Side-chain substitutions in a nanobody against a translation initiation factor

The target was a translation initiation factor from an unclassified Chamaesiphon.

Target sequence: MYKDKSFHTLKQMNKIAYREFGDEEPDTDETAELPPNQHKLKIEASRKGKGGKTVTIISGFQVSPETLSSLTKALKNQCGSGGAMKDNTIEIQGDHRQKLLEIVTKLGYKAKLSGG

Starting nanobody, numbered sequentially along the chain: DVQLVESGGGLVQPGGSLRLSCAASGFTFGDYTLGWFRQAPGKEREFIGAINYIIAWAYYADSEQGRFTISRDNSKNTLYLQMNSLRPEDTAVYYCAKMKEQFSLPRRPSEFDYWGQGTLVTVSS

The predicted pose of the binder on its target:
Amino acid sequence: MYKDKSFHTLKQMNKIAYREFGDEEPDTDETAELPPNQHKLKIEASRKGKGGKTVTIISGFQVSPETLSSLTKALKNQCGSGGAMKDNTIEIQGDHRQKLLEIVTKLGYKAKLSGG
Amino acid sequence: DVQLVESGGGLVQPGGSLRLSCAASGFTFGDYTLGWFRQAPGKEREFIGAINYIIAWAYYADSEQGRFTISRDNSKNTLYLQMNSLRPEDTAVYYCAKMKEQFSLPRRPSEFDYWGQGTLVTVSS
């Protein structure tokens, strides 16, 4: 079982990454992201998609916009589906609850299915 | 062609610090997990740590004691290893590696498909 010490703090990594990208390094960015294993993601299905179609919603992220974008792209590709990100939430068209749980867990996030 | 070129190795005294660089080309740098391994004489390659591009986090071998920090600069297509409080047992050839898969946090050499040539770090008085 991995210990939490195997991840670097978000502060150390994001400080270096933002500085190298030319962004200014406001303190708020360092406090806004959590390590993956400190997340409590919720994955749920909803029928509020276009035409009443099912979408899968992952909520509870506390990550940078860049990280959320990378996650969204990767999850869309893995599911072969459309999707979008908004306000620390990712939506993927279709019912992909179990697949998305497996992927985010392999990436170190803590997650659970809602209404399971 | 995928290329990974390590640099920054050399002779350093115990207690010193060294920063290694891995310049990457031939693939989209920000789309792949990159990591560091080392190999001391007569030993197997040992995982140090990696950055997974999707989560943008570094993760490390359980044996690491906080002396090493991995970072990356996507604008320069470069992965870094900052090594502090160096000890003679850190003497090794240090390798940069690119992962085969994108959706896990692997630690074994067999899960990485491209390797640099290595850079020698010698920690001695």

All structures and effects on binding described here are a prediction model's estimates, plausible perhaps, but not measured.

The first variant, Trp57Lys, was predicted to weaken binding relative to the starting design, which served as the initial reference. Trp57, in the binder's CDR2 loop, had rested against Leu34, Pro35 and Pro36 of the target. With lysine there, the binder could not be placed reliably. A flexible, charged chain was probably a poor substitute for a flat ring against these nonpolar residues, and the mutation was dropped.

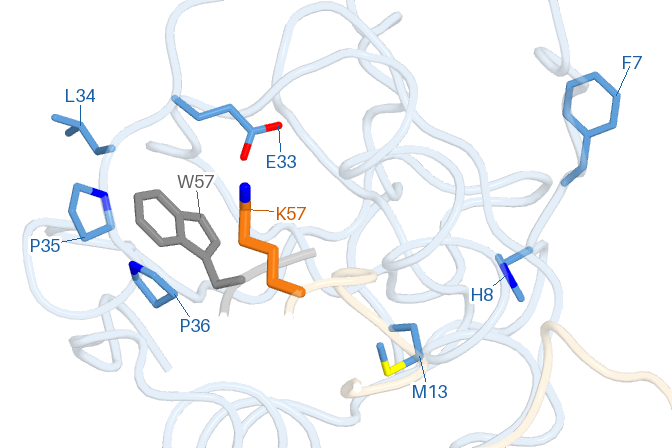
Trp57Lys, with the old side chain in gray, the new one in orange and target residues, including Leu34, Pro35 and Pro36, in blue. In every panel, a dashed line is a polar contact in that particular model; a bond that most other predictions lack is treated as absent in the text.

Computed binding also went down with Ile54Thr in CDR2. The isoleucine had contacted Leu71 on a target helix, whereas the variant had no well-defined binding mode. Threonine keeps the branched shape but is shorter and carries a hydroxyl, which suggested that this site needed a fully nonpolar side chain. Ile54 was retained.

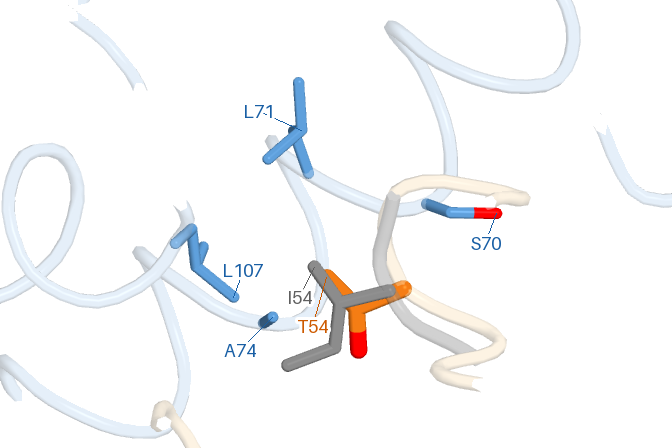
Ile54Thr beside target residues Ser70, Leu71, Ala74 and Leu107.

In CDR3, Phe103Ser gave a predicted loss. The phenyl ring had lain against Ala74 and Gln78, one helical turn apart on the target, and no dependable complex emerged without it. Serine was presumably too small and polar to cover that stretch of helix, and the starting design remained the reference.

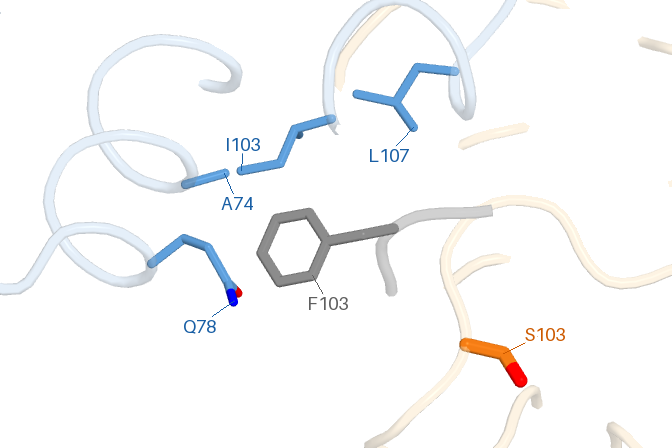
Phe103Ser laid onto the reference pose, with target residues Ala74, Gln78, Ile103 and Leu107.

Trp57Tyr was computed to be favorable. Tyrosine kept the contacts with target Pro35 and Pro36 but gave up Leu34. As the binder shifted, its Ile55 exchanged target Pro36 for Thr67, and its Phe103 gained target Leu107. Aromatic rings stack well on proline, and the smaller ring may have preserved that pairing, as lysine could not, while letting the other side chains settle more closely. This variant became the reference.

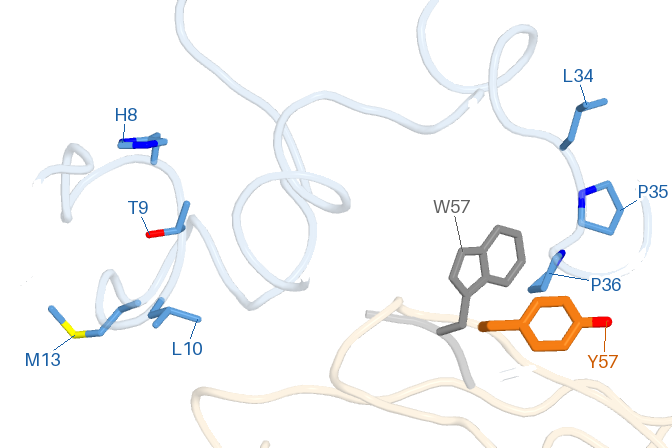
Trp57Tyr with nearby target residues, including Leu34, Pro35 and Pro36.

On this new background, the predicted effect of Leu105Ile in CDR3 was negative. Both isomers contacted target Leu107, and a shift in position even brought binder Ile55 against target Leu71, so the contacts did not account for the loss. Branching closer to the backbone may have suited the loop less well. Leucine was kept.

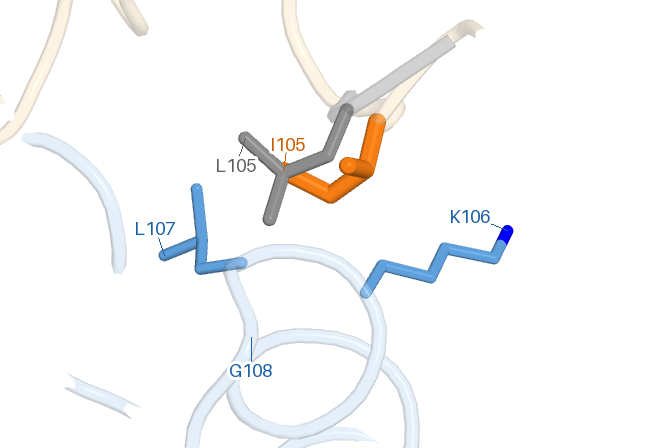
Leu105Ile, with the old binder laid onto the new pose, near target Lys106, Leu107 and Gly108.

Leu105Pro, at the same position, produced a large predicted loss and was set aside. Where leucine had reached target Leu107, proline left the binder with no convincing placement. Proline has less reach, restricts the backbone and lacks an amide hydrogen, so it may have disturbed both the contact and the shape of CDR3.

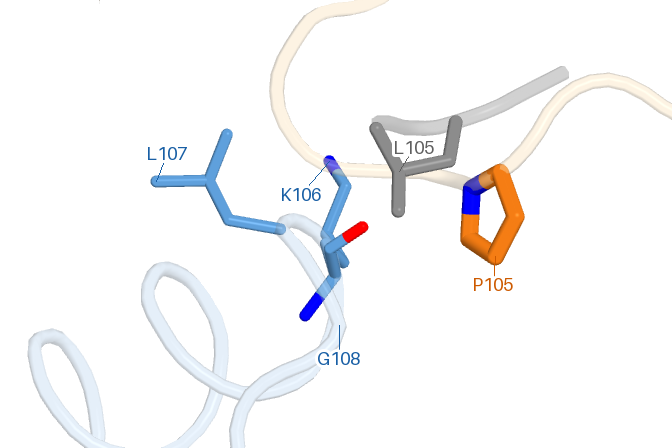
Leu105Pro superimposed on the reference pose, with target Lys106, Leu107 and Gly108.

The CDR3 mutation Glu101Trp was predicted to weaken binding. Glu101 had formed a salt bridge with target Lys106. Tryptophan found no consistent partner, and the binder adopted a different orientation. The likely cost was the removal of a charge pair without any packing in return, and the reference kept its glutamate.

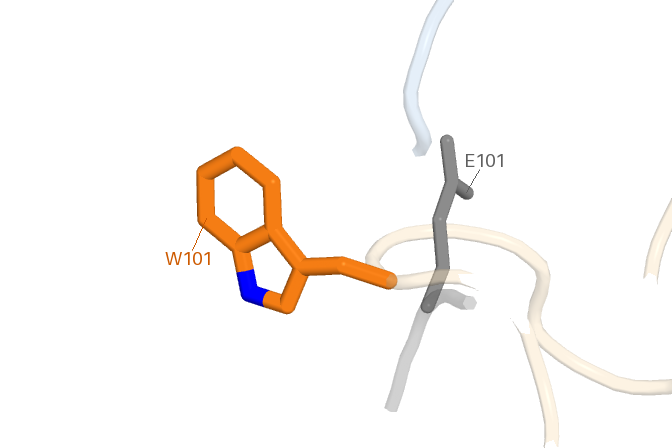
Glu101Trp, with the old binder laid onto the new pose and no target residue close enough to be drawn.

With Ser104Pro, also in CDR3, computed binding fell sharply. The serine had only grazed target Lys106 and Leu107, yet its replacement left the arrangement of the complex uncertain. Such light contacts hardly explained so large an effect. Position 104 lies between the binder's Phe103 and Leu105, and a small, adaptable residue may be needed to present those neighbors to the target. The mutation was not kept.

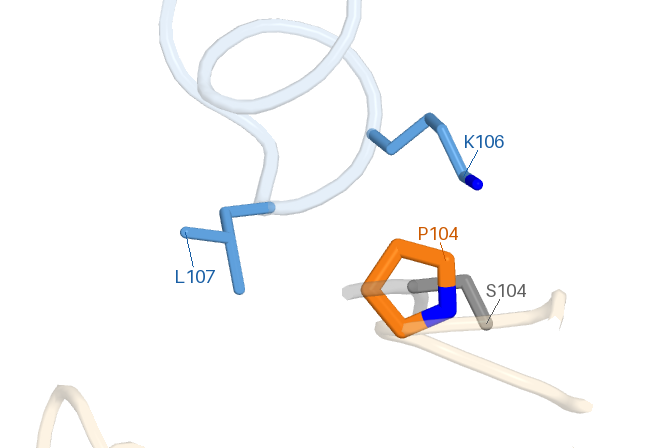
Ser104Pro laid onto the reference pose, beside target Lys106 and Leu107.

Gln102Tyr, in the same loop, was computed to be unfavorable. Glutamine had made marginal contact with target Gln78, while tyrosine formed a hydrogen bond to it, and the binder moved so that its Ile55 met target Leu71. These added contacts left the loss unexplained, although a new hydrogen bond need not repay the cost of displacing water or accommodating a bulky ring. The reference was unchanged.

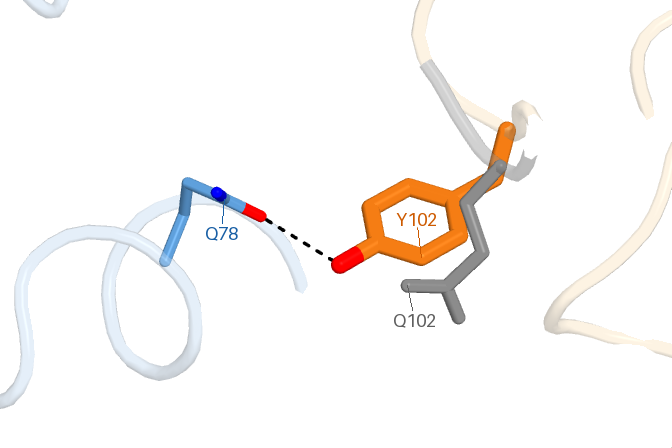
Gln102Tyr and target Gln78, with the old binder laid onto the new pose.

In CDR2, Ile55Val had a strongly negative predicted effect. Ile55 had fitted against target Thr67, Leu107 and Tyr109, spanning helical residues and an adjoining loop. Valine is only one carbon smaller, but the variant could not be docked with confidence. The full length of isoleucine appeared necessary to fill this site, and it was retained.

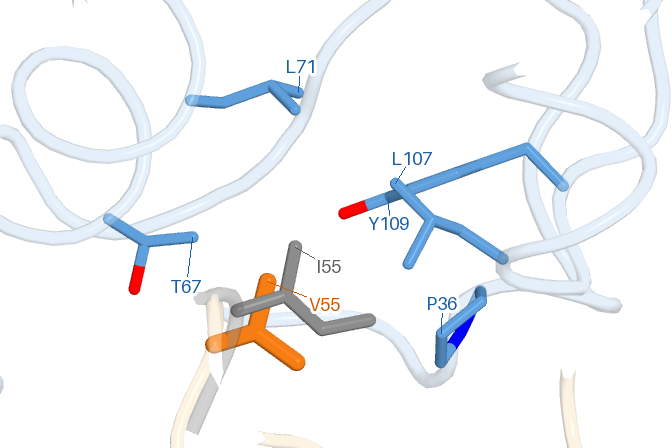
Ile55Val on the reference pose, among target Pro36, Thr67, Leu71, Leu107 and Tyr109.

The neighboring mutation Ala56Asn gave a large predicted gain. Neither alanine nor asparagine made a persistent contact with the target. The binder shifted, and its Ile55 traded target Thr67 for Leu71, but the Leu71 contact had also appeared in two unfavorable variants and was not a sufficient explanation. Asparagine can adopt turn conformations and form hydrogen bonds to nearby backbone, so it may have helped to shape CDR2. The reference now became Ala56Asn/Trp57Tyr.

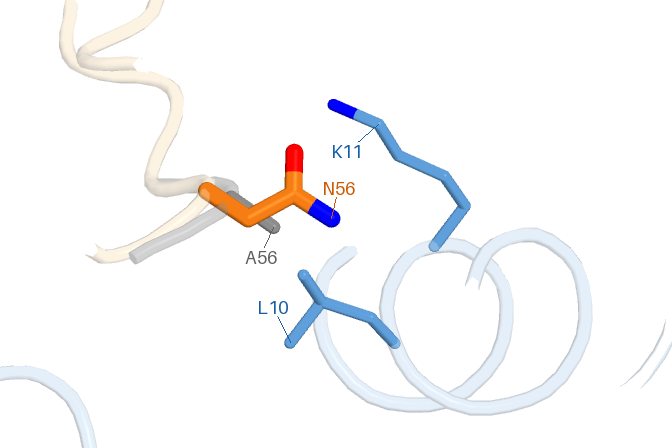
Ala56Asn, with the old binder laid onto the new pose, near target Leu10 and Lys11.

Against that reference, Tyr57Glu was predicted to weaken binding greatly. Tyrosine had covered target Pro35 and Pro36. Glutamate instead lay against target Asn77 and formed a hydrogen bond to it, in a different binding orientation. Charges of both signs had now fared poorly at position 57, supporting the inference that the proline pair was best matched by an aromatic ring. Tyr57 stayed.

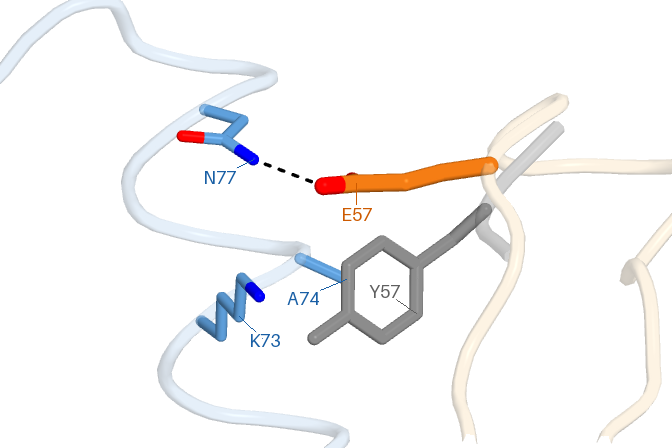
Tyr57Glu, with the old binder laid onto the new pose, beside target Lys73, Ala74 and Asn77.

Computed binding dropped steeply with Ile55Arg. In the reference, Ile55 sat among target Leu71, Leu107 and Tyr109, whereas the arginine variant had no trustworthy placement. This largely hydrophobic site probably offered neither room for the long side chain nor compensation for burying its charge, and the variant was discarded.

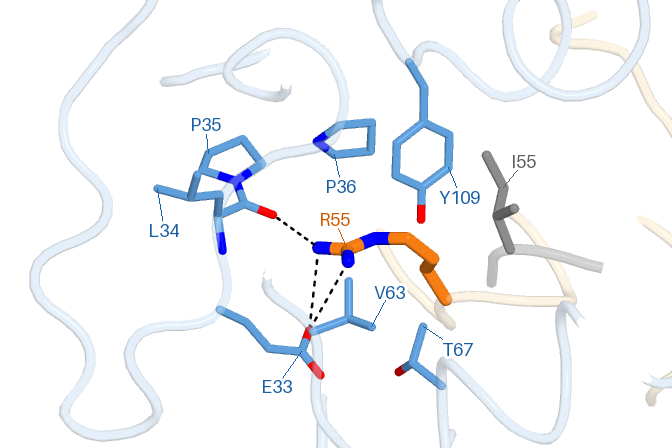
Ile55Arg with target residues including Pro36, Val63, Thr67 and Tyr109.

Ile55Leu was likewise computed to be highly unfavorable. The packing against target Leu71, Leu107 and Tyr109 again gave way to an ill-defined complex. Because leucine matches isoleucine in size and is similarly hydrophobic, the result pointed to shape. Together with the valine and arginine variants, it suggested a need for both the length and the branching of isoleucine, which was kept.

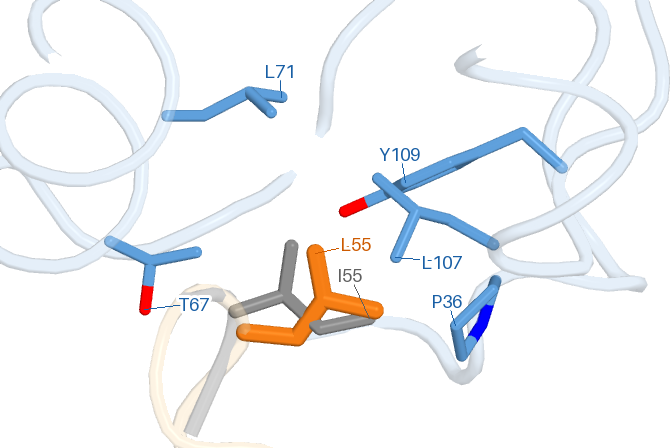
Ile55Leu superimposed on the reference pose, with target residues including Leu71, Leu107 and Tyr109.

Gln102Pro left computed binding essentially unchanged. In this reference the glutamine only brushed target Leu107, and proline did the same despite a shift of the binder. The glutamine side chain apparently contributed little, and the backbone seemed to accept proline here more readily than at positions 104 and 105. With no clear advantage, the mutation was not carried forward.

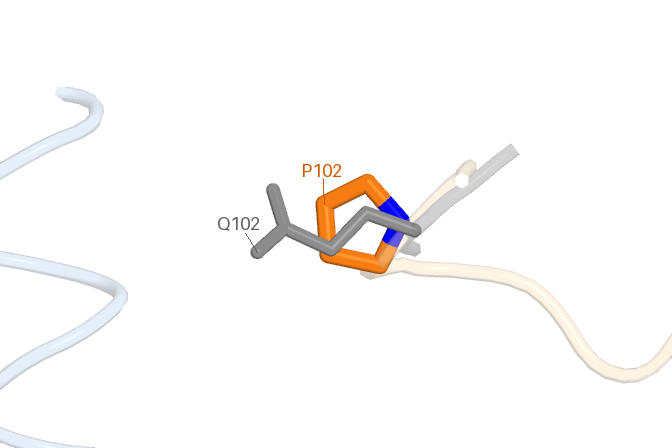
Gln102Pro, with the old binder laid onto the new pose and no target residue within drawing range.

A large predicted loss followed from Ser104Leu. Serine's glancing contacts with target Lys106 and Leu107 were not converted into firmer packing, and the binder had no reliable position. Leucine may have crowded the loop or the facing target surface. As with proline, the result was consistent with a need for a small, accommodating residue, and Ser104 remained.

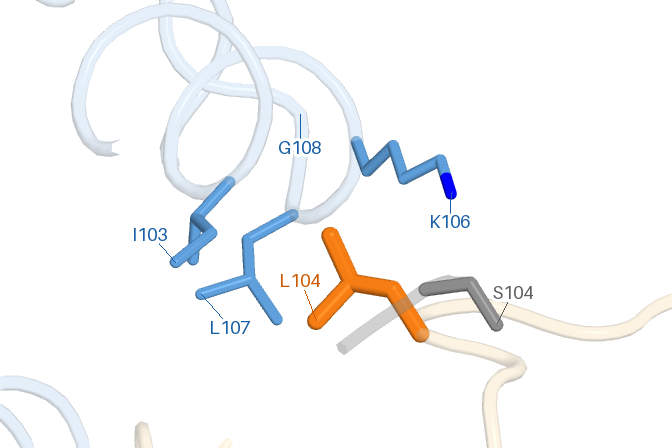
Ser104Leu on the reference pose, near target Ile103, Lys106, Leu107 and Gly108.

Tyr53Leu, in CDR2, was predicted to strengthen binding. Both side chains made only faint contact with target Ser70, but the binder shifted so that its Ile55 regained target Thr67 while keeping Leu71, Leu107 and Tyr109. The benefit was therefore probably indirect, with the smaller residue allowing the loop to seat more fully. The mutation was adopted.

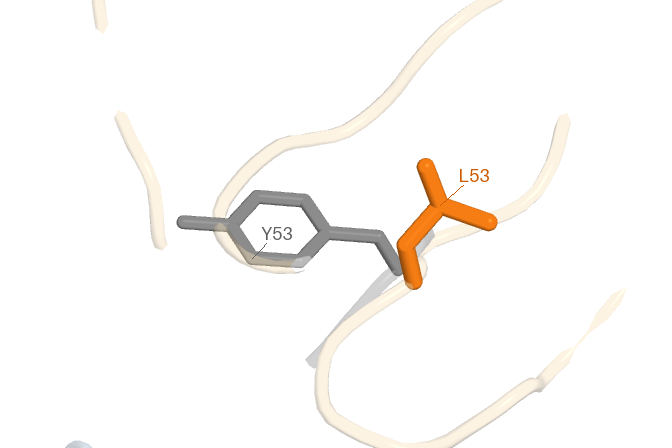
Tyr53Leu, with no target residue close enough to be drawn.

The best design of the series was Tyr53Leu/Ala56Asn/Trp57Tyr, which had a confidently modelled interface and a large predicted gain in binding over the starting nanobody.

Final sequence: DVQLVESGGGLVQPGGSLRLSCAASGFTFGDYTLGWFRQAPGKEREFIGAINLIINYAYYADSEQGRFTISRDNSKNTLYLQMNSLRPEDTAVYYCAKMKEQFSLPRRPSEFDYWGQGTLVTVSS

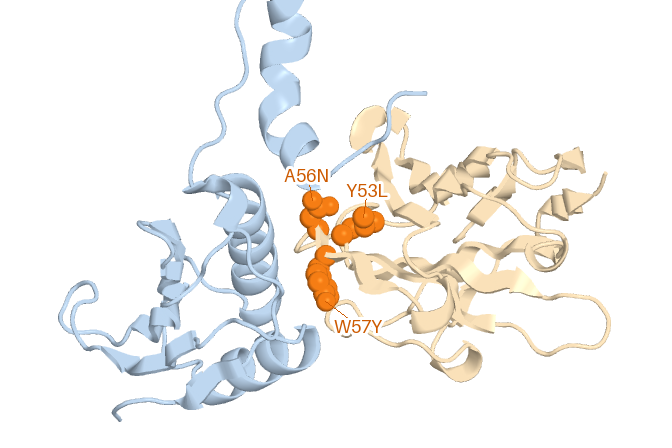
The final complex, with the target in pale blue, the binder in pale orange and the side chains that differ from the start as orange spheres.

Overall, the predictions favored a binder that covered the target's helical surface and adjoining loops with closely fitted nonpolar and aromatic side chains. In CDR2, Ile54 lay against target Leu71 and Ala74 and made a backbone hydrogen bond to Ser70. Ile55 filled the site formed by target Thr67, Leu71, Leu107 and Tyr109, where even valine and leucine were poor substitutes. Position 57 called for an aromatic ring against target Pro35 and Pro36, with tyrosine preferred to tryptophan. In CDR3, the large ring of Phe103 covered target Ala74, Gln78, Ile103 and Leu107, and leucine was the best of the residues tried at position 105, against target Leu107.

Around this core, the predictions favored leucine at binder position 53 and asparagine at 56, although neither made substantial contact, along with a small serine at 104 and a glutamate at 101 able to pair with target Lys106. They argued against charge at 55 or 57, small polar replacements at 54 or 103, bulky replacements at 101, 102 or 104, and proline at 104 or 105.